# Fitting an antibody to the helices and strands of a cyclase

How can one binder satisfy both greasy and charged groups on the same patch of protein? This site, on a cyclase from Gammaproteobacteria, set methionines, phenylalanines and prolines close to arginine, lysine and glutamate. Covering nonpolar groups is generally favorable, whereas taking water away from a charge is costly unless a partner replaces it.

Target sequence: MNTMVMIEINNGTFDDWKKGFDDLADQRAQFSRNAKVGKIDDNTAIVVVDVFDPAGMMAMFNSDAAKKMAEEMGVVRTPYKLQEMG

Starting antibody Fv: VH: EVQLVESGGGLVQPGGSLRLSCAASGFTFSDYFMHWVRQAPGKGLEWVASIVPDTGDTYYADSVKGRFTISADTSKNTAYLQMNSLRAEDTAVYYCARIDLWDFGPGFDYWGQGTLVTVSS VL: DIQMTQSPSSLSASVGDRVTITCRASQSYYNLLAWYQQKPGKAPKLLIYSASTLESGVPSRFSGSRSGTDFTLTISSLQPEDFATYYCQQDEWGISYTFGQGTKVEIK

Co-folded model of the target and the binder:
Amino acid sequence: MNTMVMIEINNGTFDDWKKGFDDLADQRAQFSRNAKVGKIDDNTAIVVVDVFDPAGMMAMFNSDAAKKMAEEMGVVRTPYKLQEMG
Amino acid sequence: EVQLVESGGGLVQPGGSLRLSCAASGFTFSDYFMHWVRQAPGKGLEWVASIVPDTGDTYYADSVKGRFTISADTSKNTAYLQMNSLRAEDTAVYYCARIDLWDFGPGFDYWGQGTLVTVSS
Amino acid sequence: DIQMTQSPSSLSASVGDRVTITCRASQSYYNLLAWYQQKPGKAPKLLIYSASTLESGVPSRFSGSRSGTDFTLTISSLQPEDFATYYCQQDEWGISYTFGQGTKVEIK
């Protein structure tokens, strides 16, 4: 796991967001693997994932589908690089 | 030590062409997203173009699409900006800058010194 | 494309003052905003990325925050070396970048 994305959902719920997240599973698999989703509360999620093609992740977040999710649900995505502690 | 060294700036007439180079050292070039950012005299910053050297993916500002071409030679750790059909409004200091491709939006953490391009009749 | 409106265009302040600079984005759904400091004749220096994360080696008197489409850079106690021009910059997940117009911070 090398990437964590904090998800803020400003106009919707975790379940609304999760449905859209699941709908993108095939596209997400083209650049990443082993995604795990944590629910913090109804307006906050985390995704921990192993990204192997960072340009592919950039492309997915710029796709019409991802932009539509962000606009409709007020989704704000904040990425973090993860490193093993040793 | 990380270094980005721009070269190729100069005086050119409108409609002319110029090629800028950005020689990189001190880091793994293929891990970085390479960019050109310009600043007209006394003005703010304007992003121009970007390239992912390993994949060849390129992106351009609308103001330069069709006139400028960004490229990279990974064997030489060098990014290039081919500028054609130059206009007076392209007069600027051109900076080379990098973003860690694996760190997703960390901002431009290193910038070169810049090279001046003057487009004047 | 995202439009960035930065304010104020300039300000005068004294050493020790708290300084606040604001950028407003035309769209609310990107949190990849960076702040840069630029001194005359020099390349910009990255201060903050992802709205609020401080770049390594940057003094803790610099901070960033977001509320909706409003992003704020704060200098808690202005130092002599902080007189410069500051820019915000939005990152559209790598396909486009937009800078604010800049804020010149001058000595009073």
């Amino acid at each position: 796991m090398n990437t964590m994305v904090m998800i803020e959902i400003n106009n919707g719920t975790f379940d609304d967001w999760k449905k859209g997240f699941d709908d993108l599973a095939d596209q997400r698999a083209q650049f990443s693997r082993n995604a795990k989703v944590g629910k913090i509360d109804d307006n906050t999620a985390i995704v921990v994932v192993d990204v192997f093609d960072p340009a592919g992740m950039m492309a997915m977040f710029n796709s019409d589908a991802a932009k539509k999710m962000a606009e409709e649900m007020g989704v704000v995505r904040t990425p973090y690089k993860l490193q093993e502690m040793g | 030590e990380v270094q980005l060294v721009e070269s190729g700036g100069g005086l050119v007439q409108p409609g002319g062409s110029l090629r800028l180079s950005c020689a990189a050292s001190g880091f793994t070039f293929s891990d970085y997203f390479m960019h050109w950012v310009r600043q007209a005299p006394g003005k703010g910053l304007e992003w121009v173009a970007s390239i992912v050297p390993d994949t060849g993916d390129t992106y351009y500002a609308d103001s330069v699409k069709g006139r400028f071409t960004i490229s990279a030679d990974t064997s030489k750790n060098t990014a290039y900006l081919q500028m054609n059909s130059l206009r007076a409004e392209d007069t600027a200091v051109y900076y080379c800058a990098r973003i860690d491709l694996w760190d997703f939006g960390p901002g431009f953490d290193y910038w070169g010194q810049g090279t001046l391009v003057t487009v004047s009749s | 494309d995202i439009q960035m409106t930065q304010s104020p265009s300039s300000l005068s302040a004294s050493v020790g003052d708290r300084v606040t600079i604001t950028c407003r984005a035309s769209q609310s759904y990107y949190n990849l905003l960076a702040w840069y400091q630029q001194k005359p004749g020099k390349a910009p220096k990255l201060l903050i990325y992802s709205a609020s994360t401080l770049e390594s080696g940057v003094p803790s008197r610099f901070s960033g925050s977001r509320s909706g489409t409003d992003f704020t850079l704060t200098i808690s106690s202005l130092q002599p070396e902080d007189f410069a021009t500051y820019y915000c910059q939005q990152d559209e997940w790598g396909i486009s970048y937009t800078f604010g117009q800049g804020t010149k911070v001058e000595i009073k």

No one measured binding here: every structure and outcome came from computational prediction. A script chose the edits, applying each set to the best design so far. H: and L: mark the antibody's heavy and light chains, each numbered sequentially, and residues without a prefix belong to the target.

## The CDR3 loops and their neighbors

The first step combined H:W102F, H:F104L and L:W93I, and computed binding fell sharply. H:W102 had covered F52 and P54, but phenylalanine reached only P54. H:F104 had spanned T3, V51, P54, M57 and P79, of which leucine kept M57 and P79. L:W93 had lain against M57, F61, R77 and P79, while isoleucine met M58 and F61. Shrinking these aromatics probably left nonpolar surface poorly covered, though their separate shares were unknown.

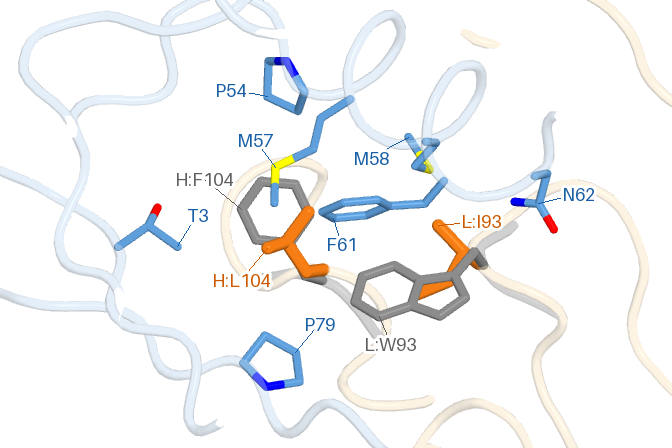
L:W93I and H:F104L near target M57, F61 and P79, with old side chains in gray, new ones in orange and target residues in blue. Only one of the repeated predictions is pictured each time, with dashes for its possible hydrogen bonds; the description keeps to bonds found in a majority of the models.

Next came L:N31S and L:L32N in CDR-L1, which were expected to hurt. Serine kept the hydrogen bond to T78 and added one to the R77 backbone, but gave up asparagine's contact with V76. At L:32, leucine had rested on P79, which asparagine only grazed. The new hydrogen bond apparently did not repay the lost packing.

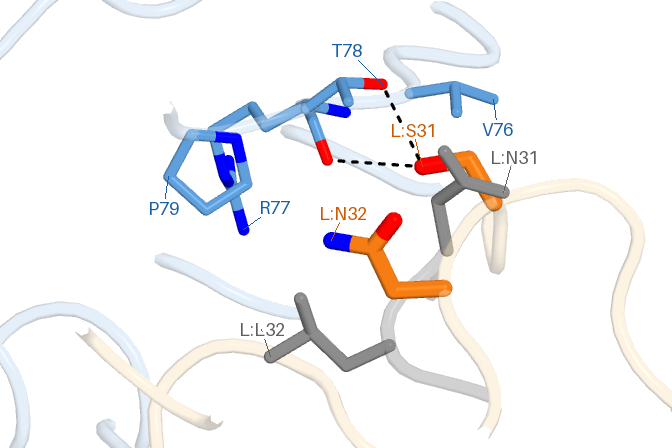
L:N31S and L:L32N beside target V76, R77, T78 and P79.

With H:F33H and H:D103E, computed binding went down. Histidine met M58 as phenylalanine had, and the longer glutamate turned a simple contact with K81 into a salt bridge. However, H:L101 left P54, and H:F104 traded V51 and P54 for Y80. An exposed salt bridge competes with water, so it may have been worth less than the original seating of CDR-H3.

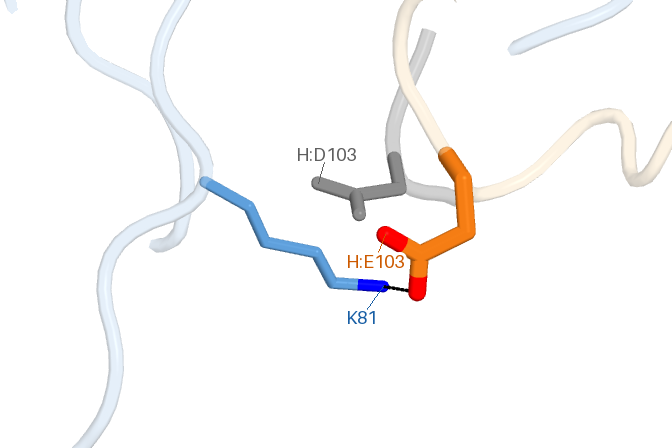
H:D103E and target K81.

Pairing H:D103E with L:E92Y lowered computed binding steeply. Glutamate again bridged to K81, and tyrosine preserved the backbone hydrogen bond from L:92 to N62. Among several surrounding shifts, H:F104 lost V51, L:N31 lost V76 and L:W93 lost R77. The edited residues' own contacts did not explain so large a drop.

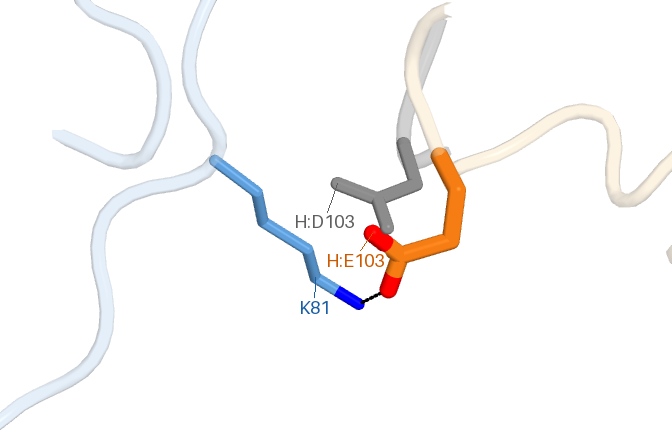
H:D103E shown with target K81.

H:L101P and H:D103G were expected to hurt badly. Proline scarcely reached P54, where leucine had packed, and glycine gave up aspartate's contact with K81. H:F104 also moved off V51 and P54 and toward K81. Proline restricts a backbone and glycine loosens it, so the pair may have reshaped CDR-H3.

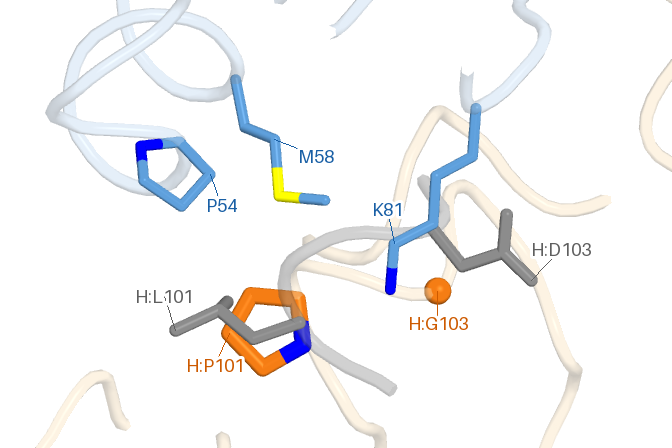
H:L101P and H:D103G near target P54, M58 and K81.

## The light chain along the target strand

The next step made L:Y30D and L:T53N, and computed binding went up. L:Y30 had only brushed N62 and K67. Aspartate lay against R77, forming a salt bridge with its side chain and a hydrogen bond with its backbone. Next door, L:N31 gained a backbone-to-backbone hydrogen bond with R77 and contact with T78, although L:Y29 left A70 and E71. L:N53, in CDR-L2, merely approached Y80, so the acid was the likelier contributor. Both edits were carried forward.

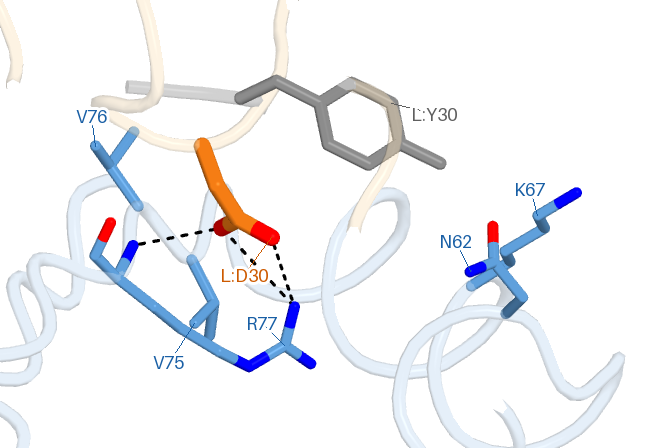
L:Y30D among target N62, K67, V75, V76 and R77.

After L:D30F and L:E92T, computed binding dropped a long way. Phenylalanine touched F61 and R77 but could supply neither the salt bridge nor the hydrogen bond of aspartate. Threonine retained the backbone bond to N62. Across the interface, H:D100 lost its salt bridge to K81 and H:F104 left P54. The result was consistent with R77 favoring a charged partner, though the edit at L:92 may also have mattered.

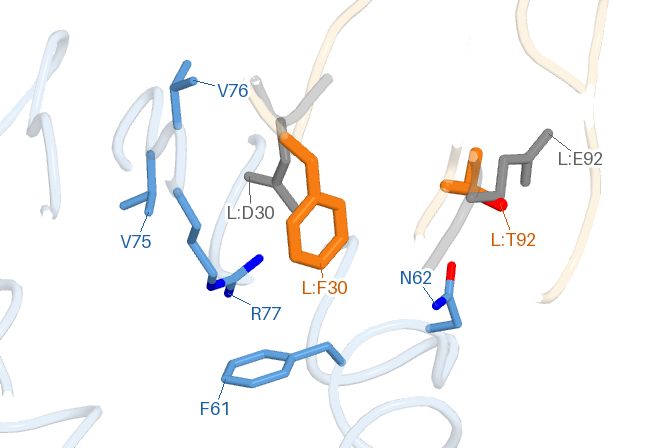
L:D30F and L:E92T near target F61, N62 and R77.

L:S28T with L:Y29F left computed binding about the same. Both CDR-L1 positions skimmed V76 before and after, so adding a methyl and removing a hydroxyl probably had little to act on. Neither edit was kept.

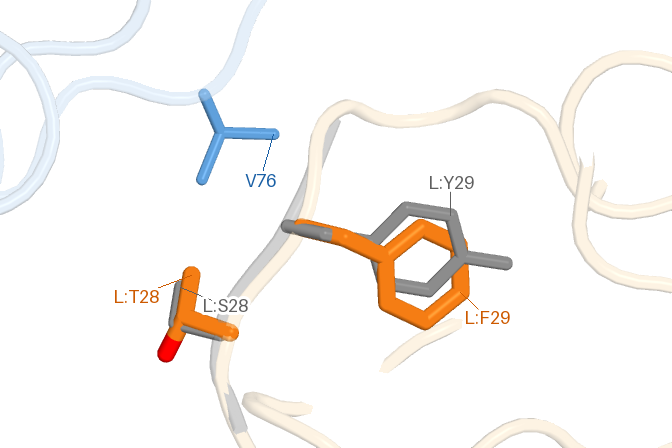
L:S28T and L:Y29F beside target V76.

The combination of L:S50V, L:E92P and L:G94A was expected to hurt a great deal. Valine, like serine, stayed at the fringe of T78 and P79, and alanine grazed N62 where glycine had grazed M58. Proline, which has no backbone NH, lost the hydrogen bond from L:92 to N62 and may have distorted CDR-L3. H:D100 and H:D103 also both let go of K81.

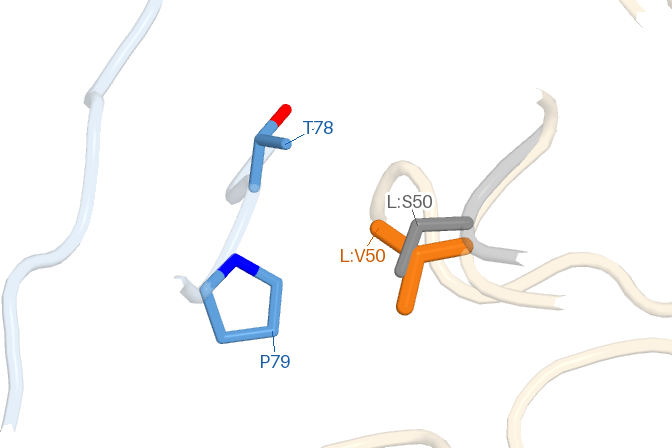
L:S50V next to target T78 and P79.

## Around M57, M58 and P79

Computed binding fell heavily with H:Y59V, H:D103E and H:F104R. H:Y59, in CDR-H2, had been resting on M58, which valine could not reach. Glutamate touched K81 as aspartate had, this time without a salt bridge. Arginine retained M57 and P79 but lost phenylalanine's contacts with T3, P54 and M58. Placing a charge in this nonpolar patch was a plausible cost, alongside the reduced coverage.

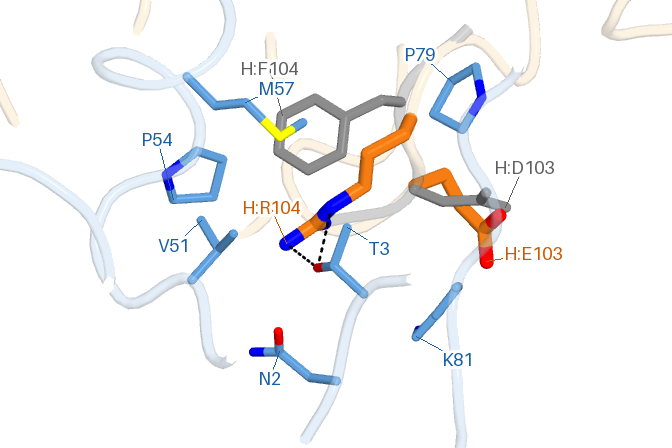
H:F104R and H:D103E with target T3, P54, M57, P79 and K81.

Together, L:Y29S, L:L32Y and L:I95L sent computed binding far down. Serine still skimmed V76, tyrosine took over leucine's contact with P79, and leucine replaced isoleucine against N62. L:W93 even regained a backbone hydrogen bond to N62. These contacts offered no explanation for the loss.

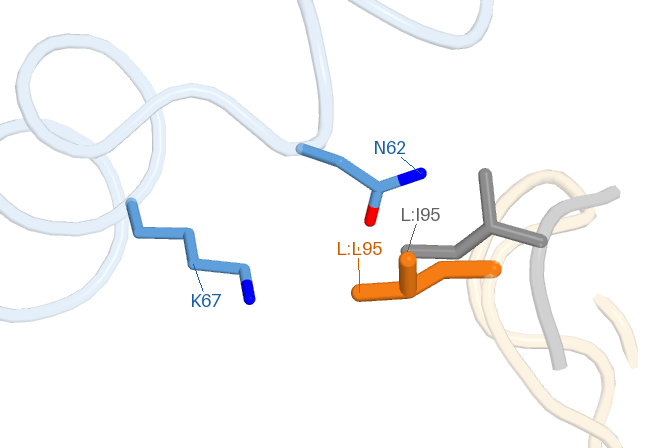
L:I95L near target N62 and K67.

When L:L32Y was combined with L:W93S, computed binding again went down sharply. The complex could not be placed reliably, so there were no new contacts to interpret. Leucine had sat on P79, and tryptophan had covered M57, F61, R77 and P79. Serine was presumably too small to replace that ring, but tyrosine at L:32 was also suspect, having appeared in the previous step too.

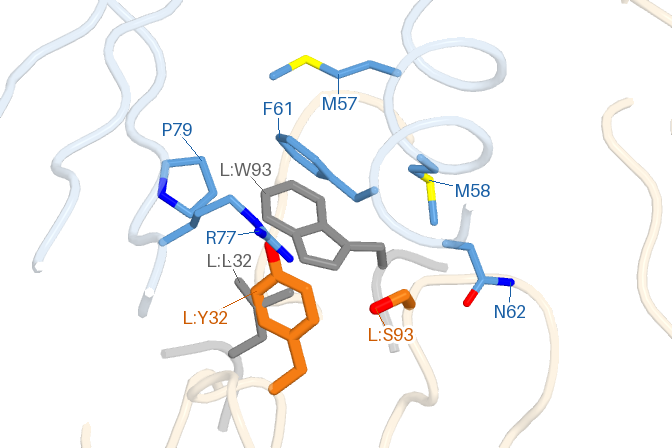
L:W93S and L:L32Y with target M57, F61, R77 and P79.

## The rim of the site and CDR-L3

L:S28T and L:S50V made no appreciable difference to computed binding and were set aside. Threonine reached G74, where serine had only brushed V76, and valine remained marginal to T78 and P79. This suggested that the earlier large loss involving L:S50V had come from L:E92P, L:G94A or both.

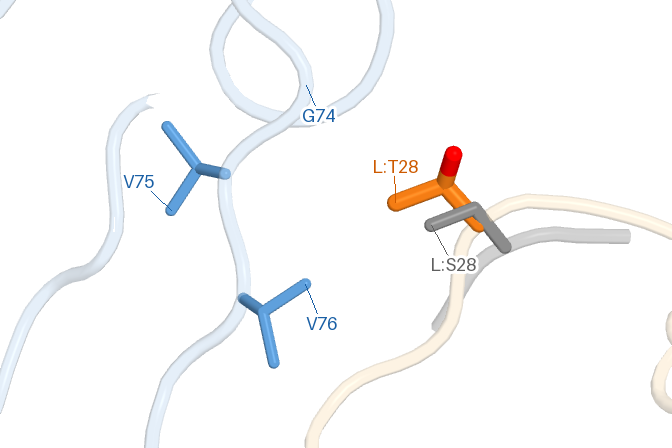
L:S28T beside target G74, V75 and V76.

L:S50D and L:I95N were expected to help. Aspartate settled against T78, which serine had hardly reached. Asparagine kept isoleucine's contact with N62, and L:W93 recovered its backbone hydrogen bond there, while H:Y59 left M58. Closer contact along the strand may have contributed, but neither edit was tested alone. The pair joined the best design so far.

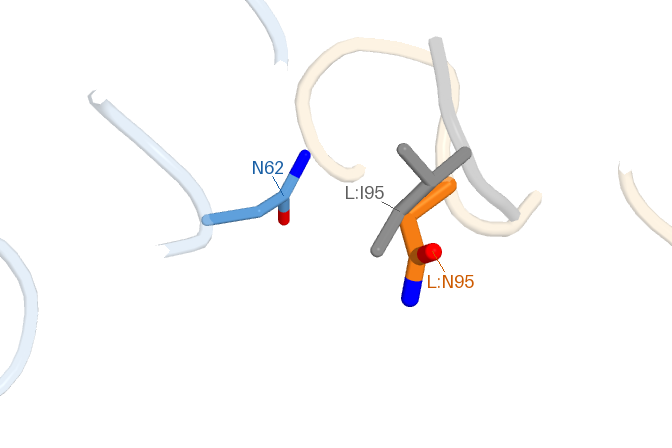
L:I95N and target N62.

Computed binding held roughly steady with H:T55D and L:Y29F, and neither was retained. H:T55, in CDR-H2, had made no lasting contact, and aspartate brought a negative charge close to the target's D53. Water may have screened that repulsion. Phenylalanine at L:29 stayed peripheral, just brushing V76.

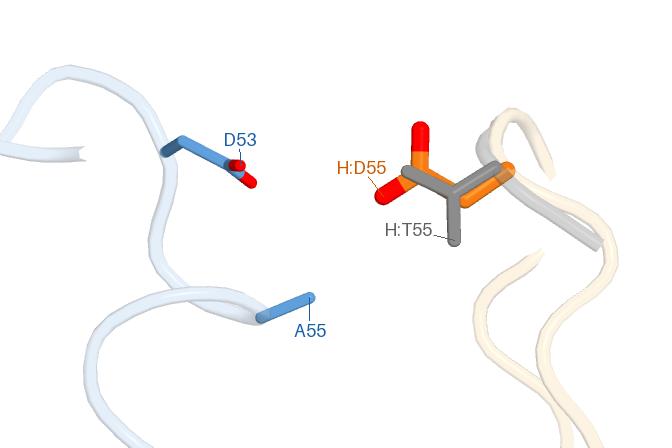
H:T55D near target D53 and A55.

A step with L:D30E and L:D50T brought computed binding down. Glutamate preserved the salt bridge to R77 but lost aspartate's packing and its hydrogen bond to the target backbone. L:N31 lost its own backbone bond to R77 and its packing with T78, and threonine at L:50 drew back from T78. A new salt bridge between H:D103 and K81 did not compensate. The acid's length at L:30 seemed to matter as well as its charge.

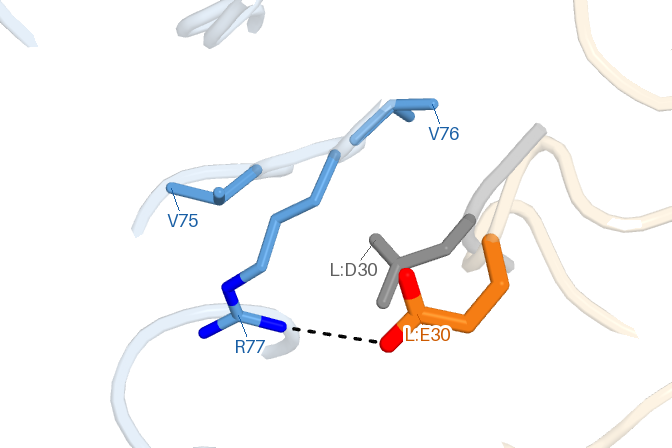
L:D30E beside target V75, V76 and R77.

The CDR-L3 edits L:E92Q and L:W93Y were expected to hurt. Both positions kept their backbone hydrogen bonds to N62. Tyrosine, however, met M58 and F61, abandoning tryptophan's contacts with M57, R77 and P79. Much as with isoleucine earlier, the smaller side chain seemed unable to stretch from helix to strand, although the lost charge at L:92 could also have counted.

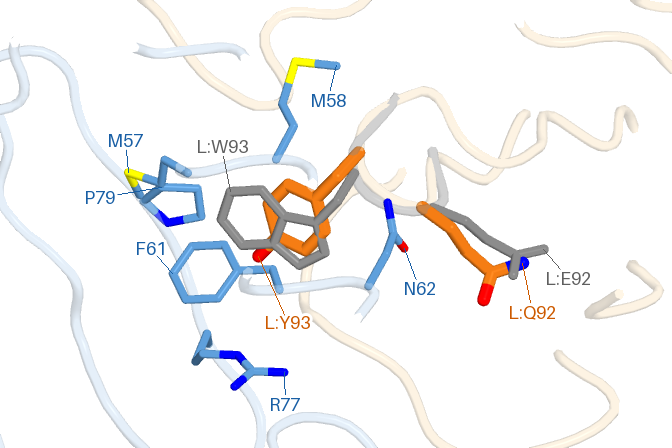
L:W93Y and L:E92Q among target M57, M58, F61, N62, R77 and P79.

H:P106R, L:D50Y and L:N95Y raised computed binding. At L:50, tyrosine extended aspartate's contact with T78 to P79 and Y80, and hydrogen-bonded to the P79 backbone. At L:95, tyrosine added M58 and A59 to asparagine's contact with N62. H:Y59 returned to M58, while H:F104 lost T3 and L:W93 lost R77. H:106 made no steady target contact before or after, so broader coverage by the tyrosines was the likeliest reason, though an indirect effect on CDR-H3 remained possible. All three edits were kept.

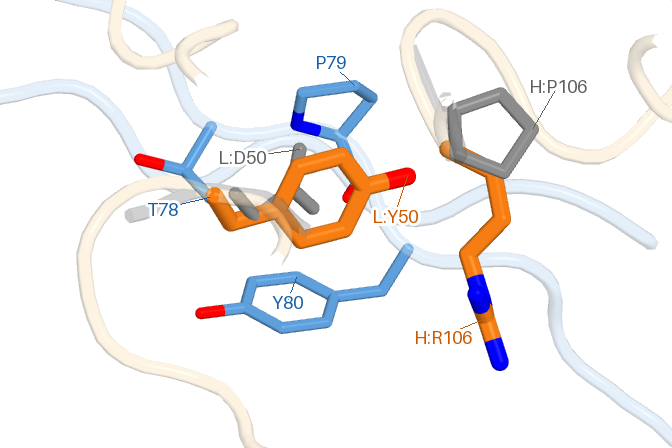
L:D50Y and H:P106R with target T78, P79 and Y80.

## The whole interface

That last step gave the best design overall, carrying H:P106R, L:Y30D, L:S50Y, L:T53N and L:I95Y relative to the start. Its computed binding was far higher than that of the starting design, and its interface was predicted with confidence.

Final sequence: VH: EVQLVESGGGLVQPGGSLRLSCAASGFTFSDYFMHWVRQAPGKGLEWVASIVPDTGDTYYADSVKGRFTISADTSKNTAYLQMNSLRAEDTAVYYCARIDLWDFGRGFDYWGQGTLVTVSS VL: DIQMTQSPSSLSASVGDRVTITCRASQSYDNLLAWYQQKPGKAPKLLIYYASNLESGVPSRFSGSRSGTDFTLTISSLQPEDFATYYCQQDEWGYSYTFGQGTKVEIK

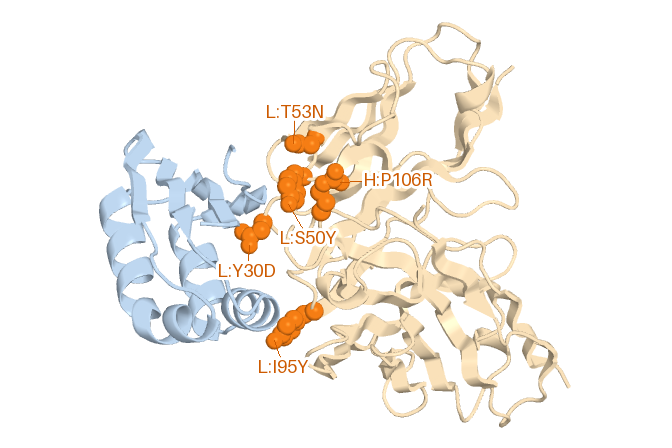
The final complex, with the target in pale blue, the binder in pale orange and side chains that differ from the start as orange spheres.

The predictions favored large aromatics over the target's nonpolar center: H:W102 on F52 and P54, H:F104 across P54, M57, M58 and P79, and L:W93 between M57, F61 and P79. Leucines at H:101 and L:32 completed the cover of the two prolines, with H:F33 and H:Y59 on M58. Tyrosines at L:50 and L:95 extended the interface along the strand and the helix.

Among polar contacts, the predictions favored a short acid at L:30 that engaged both the side chain and the backbone of R77, with L:N31 hydrogen-bonding to R77 and T78. The backbones of L:92 and L:93 held N62, while H:D100 paired with K81 and the framework residue L:R66 with E8. Conservative edits at L:28 and L:29 made little predicted difference.

Because edits came in groups, the warnings applied to combinations. The predictions disfavored those that shrank the central aromatics, put a charge at H:104, or replaced L:L32, L:E92 or H:D103, even when the replacement added a salt bridge. Above all, they favored keeping the nonpolar center covered while giving the neighboring strand closely fitted partners.